Antibody Fv design against the bacteriophage SP-beta YorD domain-containing protein

The target is the bacteriophage SP-beta YorD domain-containing protein from Bacillus: MIQVYRYDENLMFIEPMLISQKDEEGNYVIPSDCTTIPLPDSPSLFKAKFDAKKQKWIESATQEEIEAVLSSETIDDSPVSQLKQQNALLLMQLAEAQKQLQEQAETTSNLLLSLAEKGVL

The starting Fv, numbered sequentially along its heavy (H:) and light (L:) chains, is: VH: QVQLVQSGAEVKKPGASVKVSCKASGYTFPNLVIHWVRQAPGQGLEWMGRIRVADANIKYAPRLQDRVTMTRDTSTSTVYMELSSLRSEDTAVYYCAREIRNILLYWGQGTTVTVSS VL: DVVMTQSPLSLPVTLGQPASISCKSSQSVDPDDPSTSLNWFQQRPGQSPRRLIYEISNRFSGVPDRFSGSGSGTDFTLKISRVEAEDVGVYYCMQVLNALFTFGQGTRLEIK

The two are predicted to dock like this:
């Protein structure tokens, strides 16, 4: 199988795909909306567009779009930002604790059932 | 708002492995790229590597490439970093960070990993 | 392999005075090459690192204008024109070269 990169009618990156189909000569059948050219390692493209003439992926985001993302977060040390980080951590810890309680309840239920089957309860 | 929430603290013995998770939420872009950076107590930042979630393209720091493994789960927007053959010098806070255009823009809260006998 | 060297490693400063942190790289940074860049980070006590300056000299939104970055080639500088109490922490430079990220050792800024 070979990995290819699919793009839309505006040549914008959509998704990677795996292709296994071969023609009679043993060559992979590459869909017309795909390329074997991988996304670049560095820098990561914000809006990846395939340049079919040059056979490479280019950045299609405007300078304004890039600068807006780079300047969108103001101060991450604010009391509000710190509280948001704490809340996210607490929510993840709560979800983990709830999962552990569910697993303990299942273990306890199985133990009680086993004891009842043996006549201990 | 973009948030990176990491799994909780871990205590491990030498020779074990640890797997730290980083869940991304609030992002609107198709290309999620997550880096791992660690910081031993009283020490500086050490880059460990990064994973591009879309195609699982990975780069490891050469110093750690034999012991570090990065994976992802696209359905939950979660990446994982596993460090094997743990040593006491692996005691550190482990951060995930989201990269946009070679910039580590958003950072997780950190996960403390303690390796002790 | 890229080696990033910061100096000084410890920088005590009187409030209101300027501070200057040097970062030298073993590999040149070409501002016209998108595969390379140099960035600065601040880490306040007990916090995750935060972004400060990207591509040598550009401040992120919310970073006070008393912070400035400069430099070229292999030599870079972060300056704080007037140090405030909130500036206490460790400052890191970082170079990106072909998807590899390398931090300097850090400079601890303290108030005298």
């Amino acid at each position: 199988m070979i990995q290819v990169y699919r793009y839309d009618e505006n040549l914008m990156f959509i998704e990677p795909m795996l292709i296994s189909q071969k023609d009679e000569e043993g060559n992979y059948v590459i869909p017309s909306d795909c390329t074997t050219i991988p996304l670049p390692d560095s820098p990561s493209l914000f809006k990846a567009k395939f340049d079919a003439k040059k056979q490479k992926w280019i950045e299609s985001a405007t300078q304004e779009e890039i600068e807006a993302v780079l300047s969108s977060e103001t101060i991450d040390d604010s009391p509000v930002s710190q509280l948001k980080q704490q809340n996210a951590l607490l929510l993840m810890q709560l979800a983990e604790a709830q999962k552990q309680l569910q697993e303990q309840a299942e273990t306890t239920s199985n133990l009680l059932l086993s004891l009842a089957e043996k006549g201990v309860l | 708002q973009v948030q990176l929430v990491q799994s909780g603290a871990e205590v491990k013995k030498p020779g074990a492995s640890v797997k730290v998770s980083c869940k991304a939420s609030g992002y609107t872009f198709p290309n999620l790229v997550i880096h791992w950076v660690r910081q031993a107590p009283g020490q500086g930042l050490e880059w460990m590597g990064r994973i591009r979630v879309a195609d699982a393209n990975i780069k490891y720091a050469p110093r750690l490439q034999d012991r570090v493994t990065m994976t992802r789960d696209t359905s939950t927007s979660t990446v994982y970093m596993e460090l094997s053959s743990l040593r006491s010098e692996d005691t550190a806070v482990y951060y995930c960070a989201r990269e946009i255009r070679n910039i580590l823009l958003y950072w997780g809260q950190g996960t403390t990993v303690t390796v002790s006998s | 392999d890229v080696v990033m060297t910061q100096s000084p490693l410890s920088l005590p400063v009187t409030l209101g005075q300027p501070a200057s942190i040097s970062c030298k790289s073993s590999q040149s940074v070409d501002p016209d090459d998108p595969s390379t860049s140099l960035n600065w980070f601040q880490q306040r006590p007990g916090q995750s690192p935060r972004r400060l300056i990207y591509e040598i000299s550009n401040r992120f939104s919310g970073v006070p204008d008393r912070f400035s970055g400069s430099g070229s080639g292999t030599d870079f500088t972060l300056k704080i024109s007037r140090v405030e109490a909130e500036d206490v922490g460790v400052y890191y430079c970082m170079q990106v070269l072909n998807a590899l990220f390398t931090f300097g050792q850090g400079t601890r800024l303290e108030i005298k």

All structures and binding effects here are computed predictions, and nothing has been measured.

Round 1. H:Tyr106Asn replaces a CDR-H3 tyrosine that rests against target Glu73. By the model, the variant is far more likely to bind, and it becomes the baseline. The asparagine hydrogen-bonds to Glu73, whose carboxylate probably suits a compact amide better than a ring. Contacts also rearrange in CDR-H2, so the benefit may not all be local.

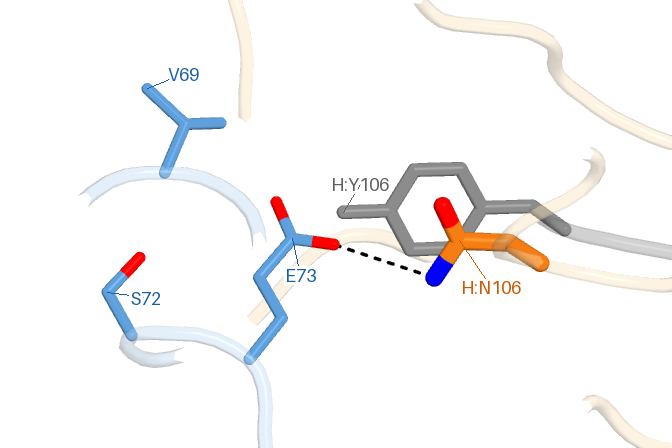
H:Tyr106Asn, with the old side chain gray, the new one orange, and target Val69, Ser72 and Glu73 blue. Each close-up shows one of several predicted models, with close polar atoms joined by dashes; the description keeps to bonds found in a majority of the models.

Round 2. H:Ile103Leu + L:Ser35His changes a CDR-H3 isoleucine lying against target Leu70 and a CDR-L1 serine grazing target Ser42 and Pro43. The model finds the pair much less likely to bind than the baseline. The histidine bonds to the Ser42 backbone, but the leucine hardly reaches Leu70, and H:Arg101 loses packing against target Pro43, Leu45 and Glu59. A looser CDR-H3 may be responsible, though the two effects are not separated here.

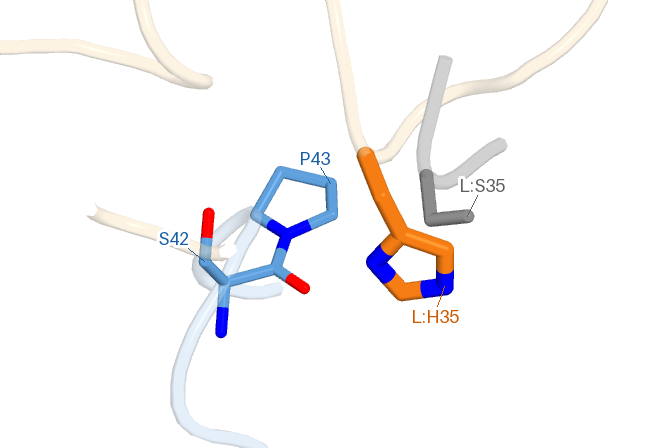
L:Ser35His beside target Ser42 and Pro43.

Round 3. L:Ser35His now comes alone, replacing the same light contact with target Ser42 and Pro43. Binding is predicted to be less likely, so the serine stays. The histidine only brushes Ser42, apparently adding bulk without a useful interaction. The smaller setback suggests that the leucine contributes to the loss in round 2.

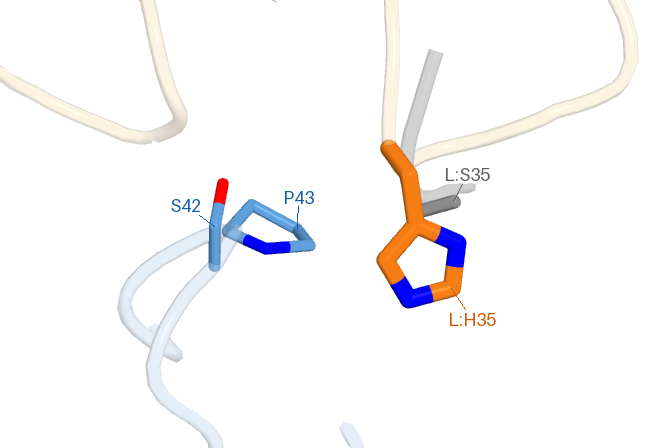
L:Ser35His with target Ser42 and Pro43.

Round 4. L:Ser35Gly removes that serine's side chain from the edge of target Ser42 and Pro43. This design is about as likely to bind, by the model, and the baseline stands. Glycine skims the same two residues, which suggests the serine hydroxyl contributes little.

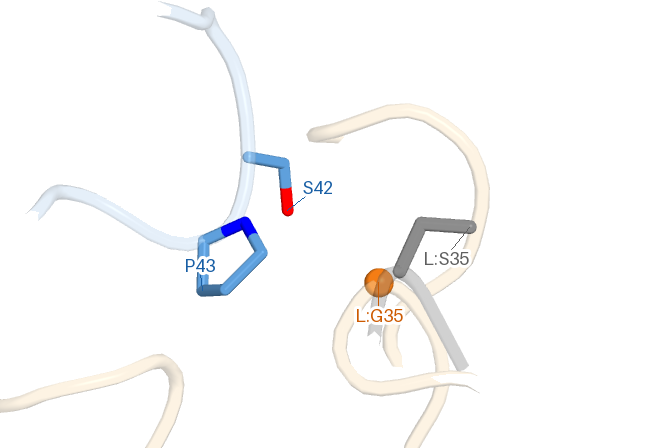
L:Ser35Gly near target Ser42 and Pro43.

Round 5. H:Arg101His + H:Ile103Leu alters two CDR-H3 residues. The arginine forms a salt bridge with target Glu59 and lies along Pro43, Leu45, Phe46 and Ile66, while the isoleucine meets target Leu70. The model rates the result less likely to bind, and it is dropped. Histidine keeps only Pro43 and Phe46, and although the leucine still meets Leu70, L:Tyr54 no longer does. A shorter, mostly neutral histidine plausibly lacks arginine's reach and charge, but either replacement could contribute.

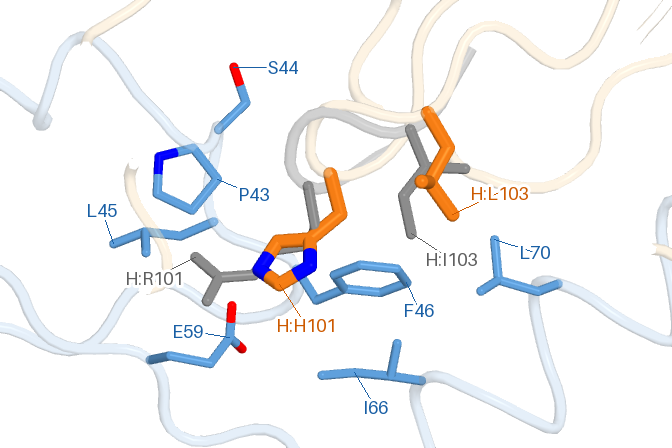
H:Arg101His + H:Ile103Leu among target Pro43, Ser44, Leu45, Phe46, Glu59, Ile66 and Leu70.

Round 6. H:Phe29Tyr + H:Leu32Glu changes two CDR-H1 residues with no consistent target contact in the baseline. The predicted likelihood of binding hardly moves, and neither is kept. The tyrosine settles against target Phe46 and Val69, while the glutamate finds no lasting partner. The contacts do not explain why the added packing brings no gain.

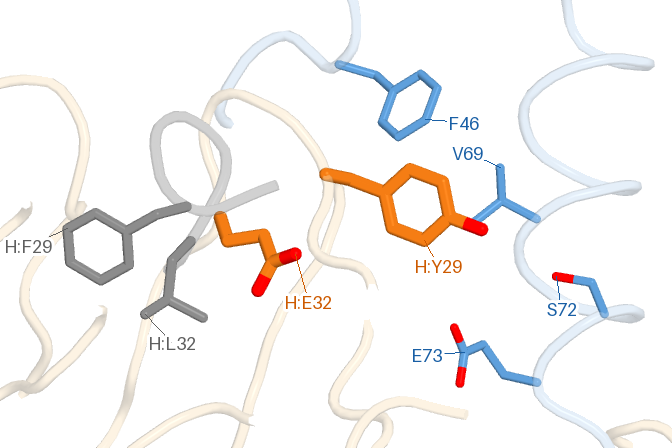
H:Phe29Tyr + H:Leu32Glu, with the old binder laid onto the new pose, near target Phe46, Val69, Ser72 and Glu73.

Round 7. L:Glu55Ser removes a CDR-L2 charge that has no regular partner on the target. By the model, binding is about equally likely, so the baseline is unchanged. The serine has no partner either, and the loss of contacts elsewhere with target Ile75 and Met92 seems to be tolerated.

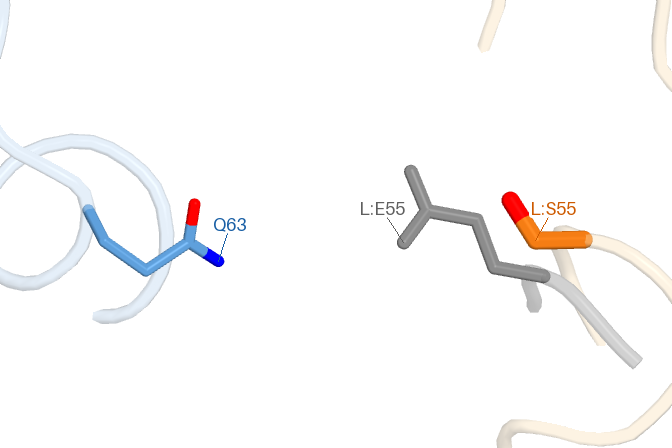
L:Glu55Ser with target Gln63.

Round 8. L:Leu97His replaces a CDR-L3 leucine that makes no persistent contact with the target. The model sees essentially no change in the chance of binding, and the leucine stays. Histidine also fails to engage the target, which probably accounts for the indifference.

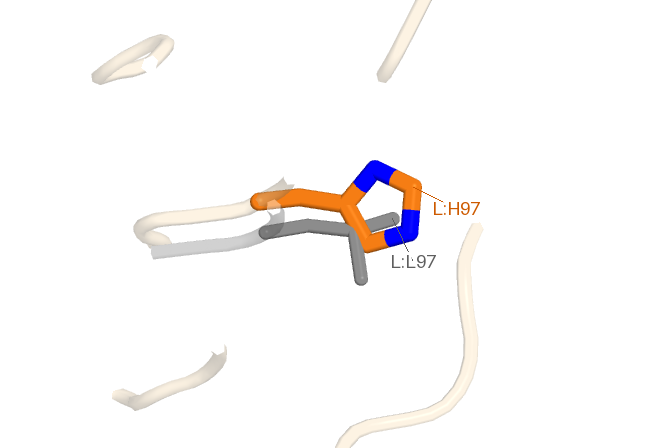
L:Leu97His, with no target residue close enough to draw.

Round 9. H:Arg52Ser shortens a CDR-H2 arginine that hydrogen-bonds to target Ser44 and the Pro40 backbone. The variant comes out less likely to bind in the model and is set aside. Serine makes neither bond, the pose shifts, and H:Asn57 and H:Lys59 lose contacts with target Asp41. H:Arg50 picks up Ser44, but that apparently cannot make up for a long hydrogen-bond donor reaching the loop's backbone.

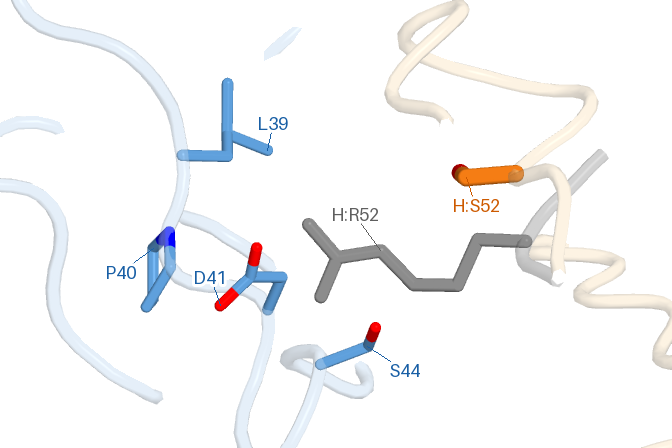
H:Arg52Ser beside target Leu39, Pro40, Asp41 and Ser44.

Round 10. H:Asn102Tyr enlarges a CDR-H3 asparagine that hydrogen-bonds to target Ser42 and sits against Pro43. Binding becomes far less likely, by the model, so the asparagine remains. Tyrosine keeps both contacts, but the pose moves, separating H:Arg52 from target Ser44 and H:Asp55 from target Leu39. The ring probably fits only at the expense of the surrounding interface.

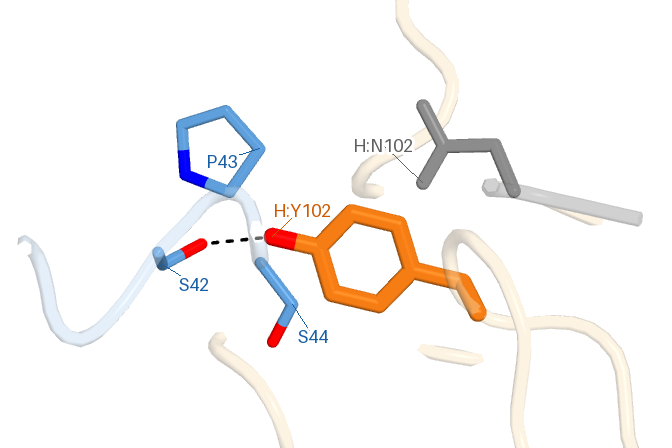
H:Asn102Tyr with target Ser42, Pro43 and Ser44.

Round 11. H:Leu105Phe + L:Ser35His changes a CDR-H3 leucine touching target Leu70, along with the serine at the fringe of target Ser42 and Pro43. The model makes this pair more likely to bind, and both replacements enter the baseline. Phenylalanine spans target Leu70 and Glu73, while histidine hydrogen-bonds to Ser42 and nestles against it and Pro43. H:Arg50 also trades a backbone bond to target Asp41 for a salt bridge. Since the histidine alone is unfavorable in round 3, the broader phenylalanine appears to make the difference, either directly or by helping to seat the histidine.

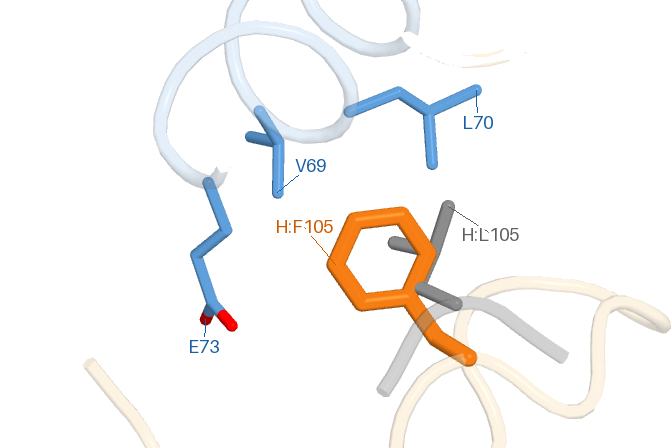
H:Leu105Phe beside target Val69, Leu70 and Glu73.

Round 12. H:Ala54Ser adds a hydroxyl to a CDR-H2 alanine tucked against target Phe13. Compared with the new baseline, it is predicted to be less likely to bind and is not kept. Serine only grazes target Phe13 and Pro16, and H:Arg50 and H:Arg52 lose their salt bridge to target Asp41 and grip on Leu39, respectively. The aromatic surface likely prefers a nonpolar methyl group.

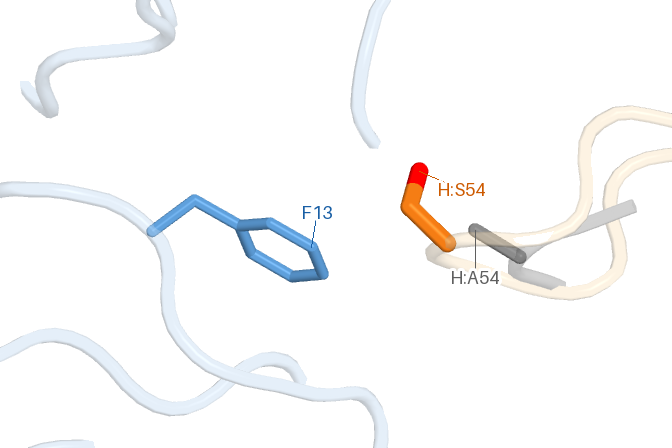
H:Ala54Ser next to target Phe13.

Round 13. H:Ile103Leu + L:His35Asp replaces the isoleucine on target Leu70 and the histidine holding target Ser42 and Pro43. By the model, this combination is much less likely to bind, and the baseline holds. Leucine retains Leu70, but aspartate loses the hydrogen bond and most of the packing, and the H:Arg50 salt bridge disappears. A negative charge may be unwelcome near target Asp41, although the leucine could share the blame.

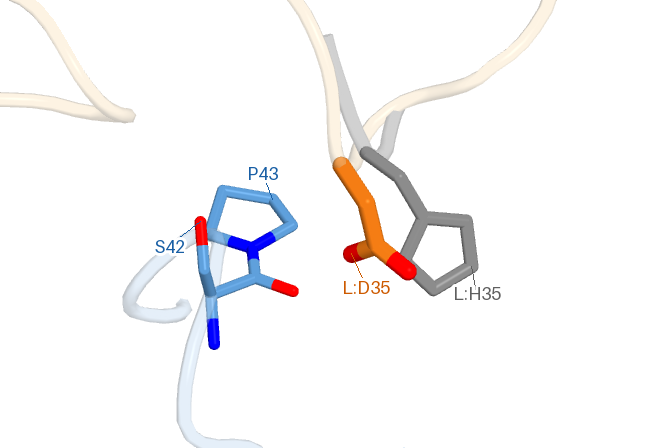
L:His35Asp with target Ser42 and Pro43.

Round 14. L:Pro34Leu + L:Ala99Met enlarges a CDR-L1 proline against target Pro43 and a CDR-L3 alanine against target Asp41. The modelled chance of binding falls sharply, and both are discarded. Each keeps its partner, and methionine also reaches target Ser42, yet H:Arg50 loses its salt bridge and H:Arg52 lets go of target Leu39. Crowding or the loss of proline's rigidity could be the cause.

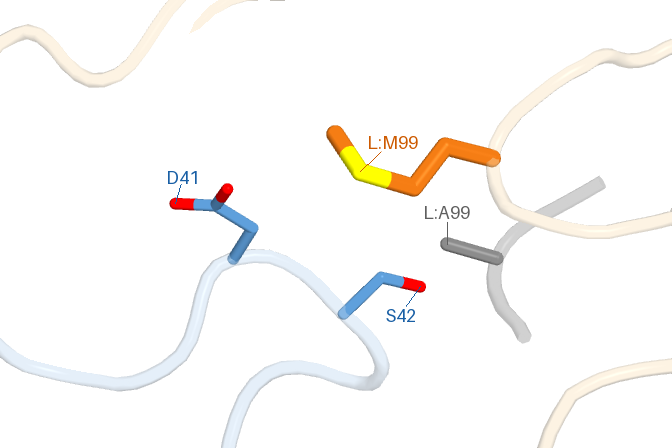
L:Ala99Met beside target Asp41 and Ser42.

Round 15. H:Arg101Tyr replaces the arginine, which in this baseline forms a salt bridge with target Glu59, hydrogen-bonds to Gln63 and leans on Ile66. The model judges the variant less likely to bind, so arginine stays. Tyrosine covers target Phe46 and Ile66 but makes neither polar interaction, and L:His35 loses its bond to target Ser42. Together with round 5, this suggests that ring packing cannot substitute for the long, charged side chain.

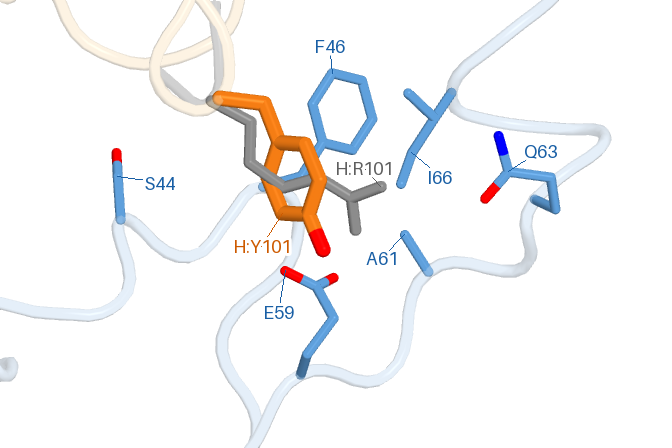
H:Arg101Tyr among target Ser44, Phe46, Glu59, Ala61, Gln63 and Ile66.

The best design is the round 11 baseline, carrying H:Leu105Phe + H:Tyr106Asn + L:Ser35His. It has a confidently predicted interface and, by the model, is far more likely to bind than the start. Its sequence is: VH: QVQLVQSGAEVKKPGASVKVSCKASGYTFPNLVIHWVRQAPGQGLEWMGRIRVADANIKYAPRLQDRVTMTRDTSTSTVYMELSSLRSEDTAVYYCAREIRNILFNWGQGTTVTVSS VL: DVVMTQSPLSLPVTLGQPASISCKSSQSVDPDDPHTSLNWFQQRPGQSPRRLIYEISNRFSGVPDRFSGSGSGTDFTLKISRVEAEDVGVYYCMQVLNALFTFGQGTRLEIK

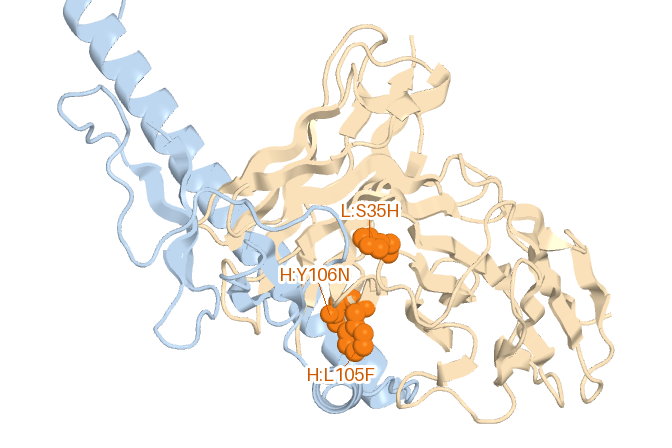
The final complex, with the target pale blue, the binder pale orange, and side chains that differ from the start as orange spheres.

Around target Leu70 and Glu73, the predictions favor hydrophobic packing with a polar edge. H:Ile100, H:Ile103, H:Phe105, L:Tyr54 and L:Phe60 gather on Leu70, while the small amide of H:Asn106 and the charge of H:Arg98 meet Glu73. Other target acids also pair with arginines: Asp41 with H:Arg50, Glu59 with H:Arg101, and Asp77 with L:Arg44 and L:Arg50.

Along the target loop from Leu39 to Ser44, they favor hydrogen-bonding side chains of matching size: long at H:Arg52, compact at H:Asn102, and L:His35 when H:Phe105 accompanies it. Target Phe13 is better served by the small, nonpolar H:Ala54 than by serine.

The predictions argue against giving up H:Arg52 or H:Arg101 and against a bulky ring in place of H:Asn102. H:Ile103Leu, L:His35Asp, L:Pro34Leu and L:Ala99Met also warrant caution, though they appear only in pairs. Replacements at positions that start without a target contact bring no predicted gain, and a new contact is worth having mainly when the existing interface can accommodate it.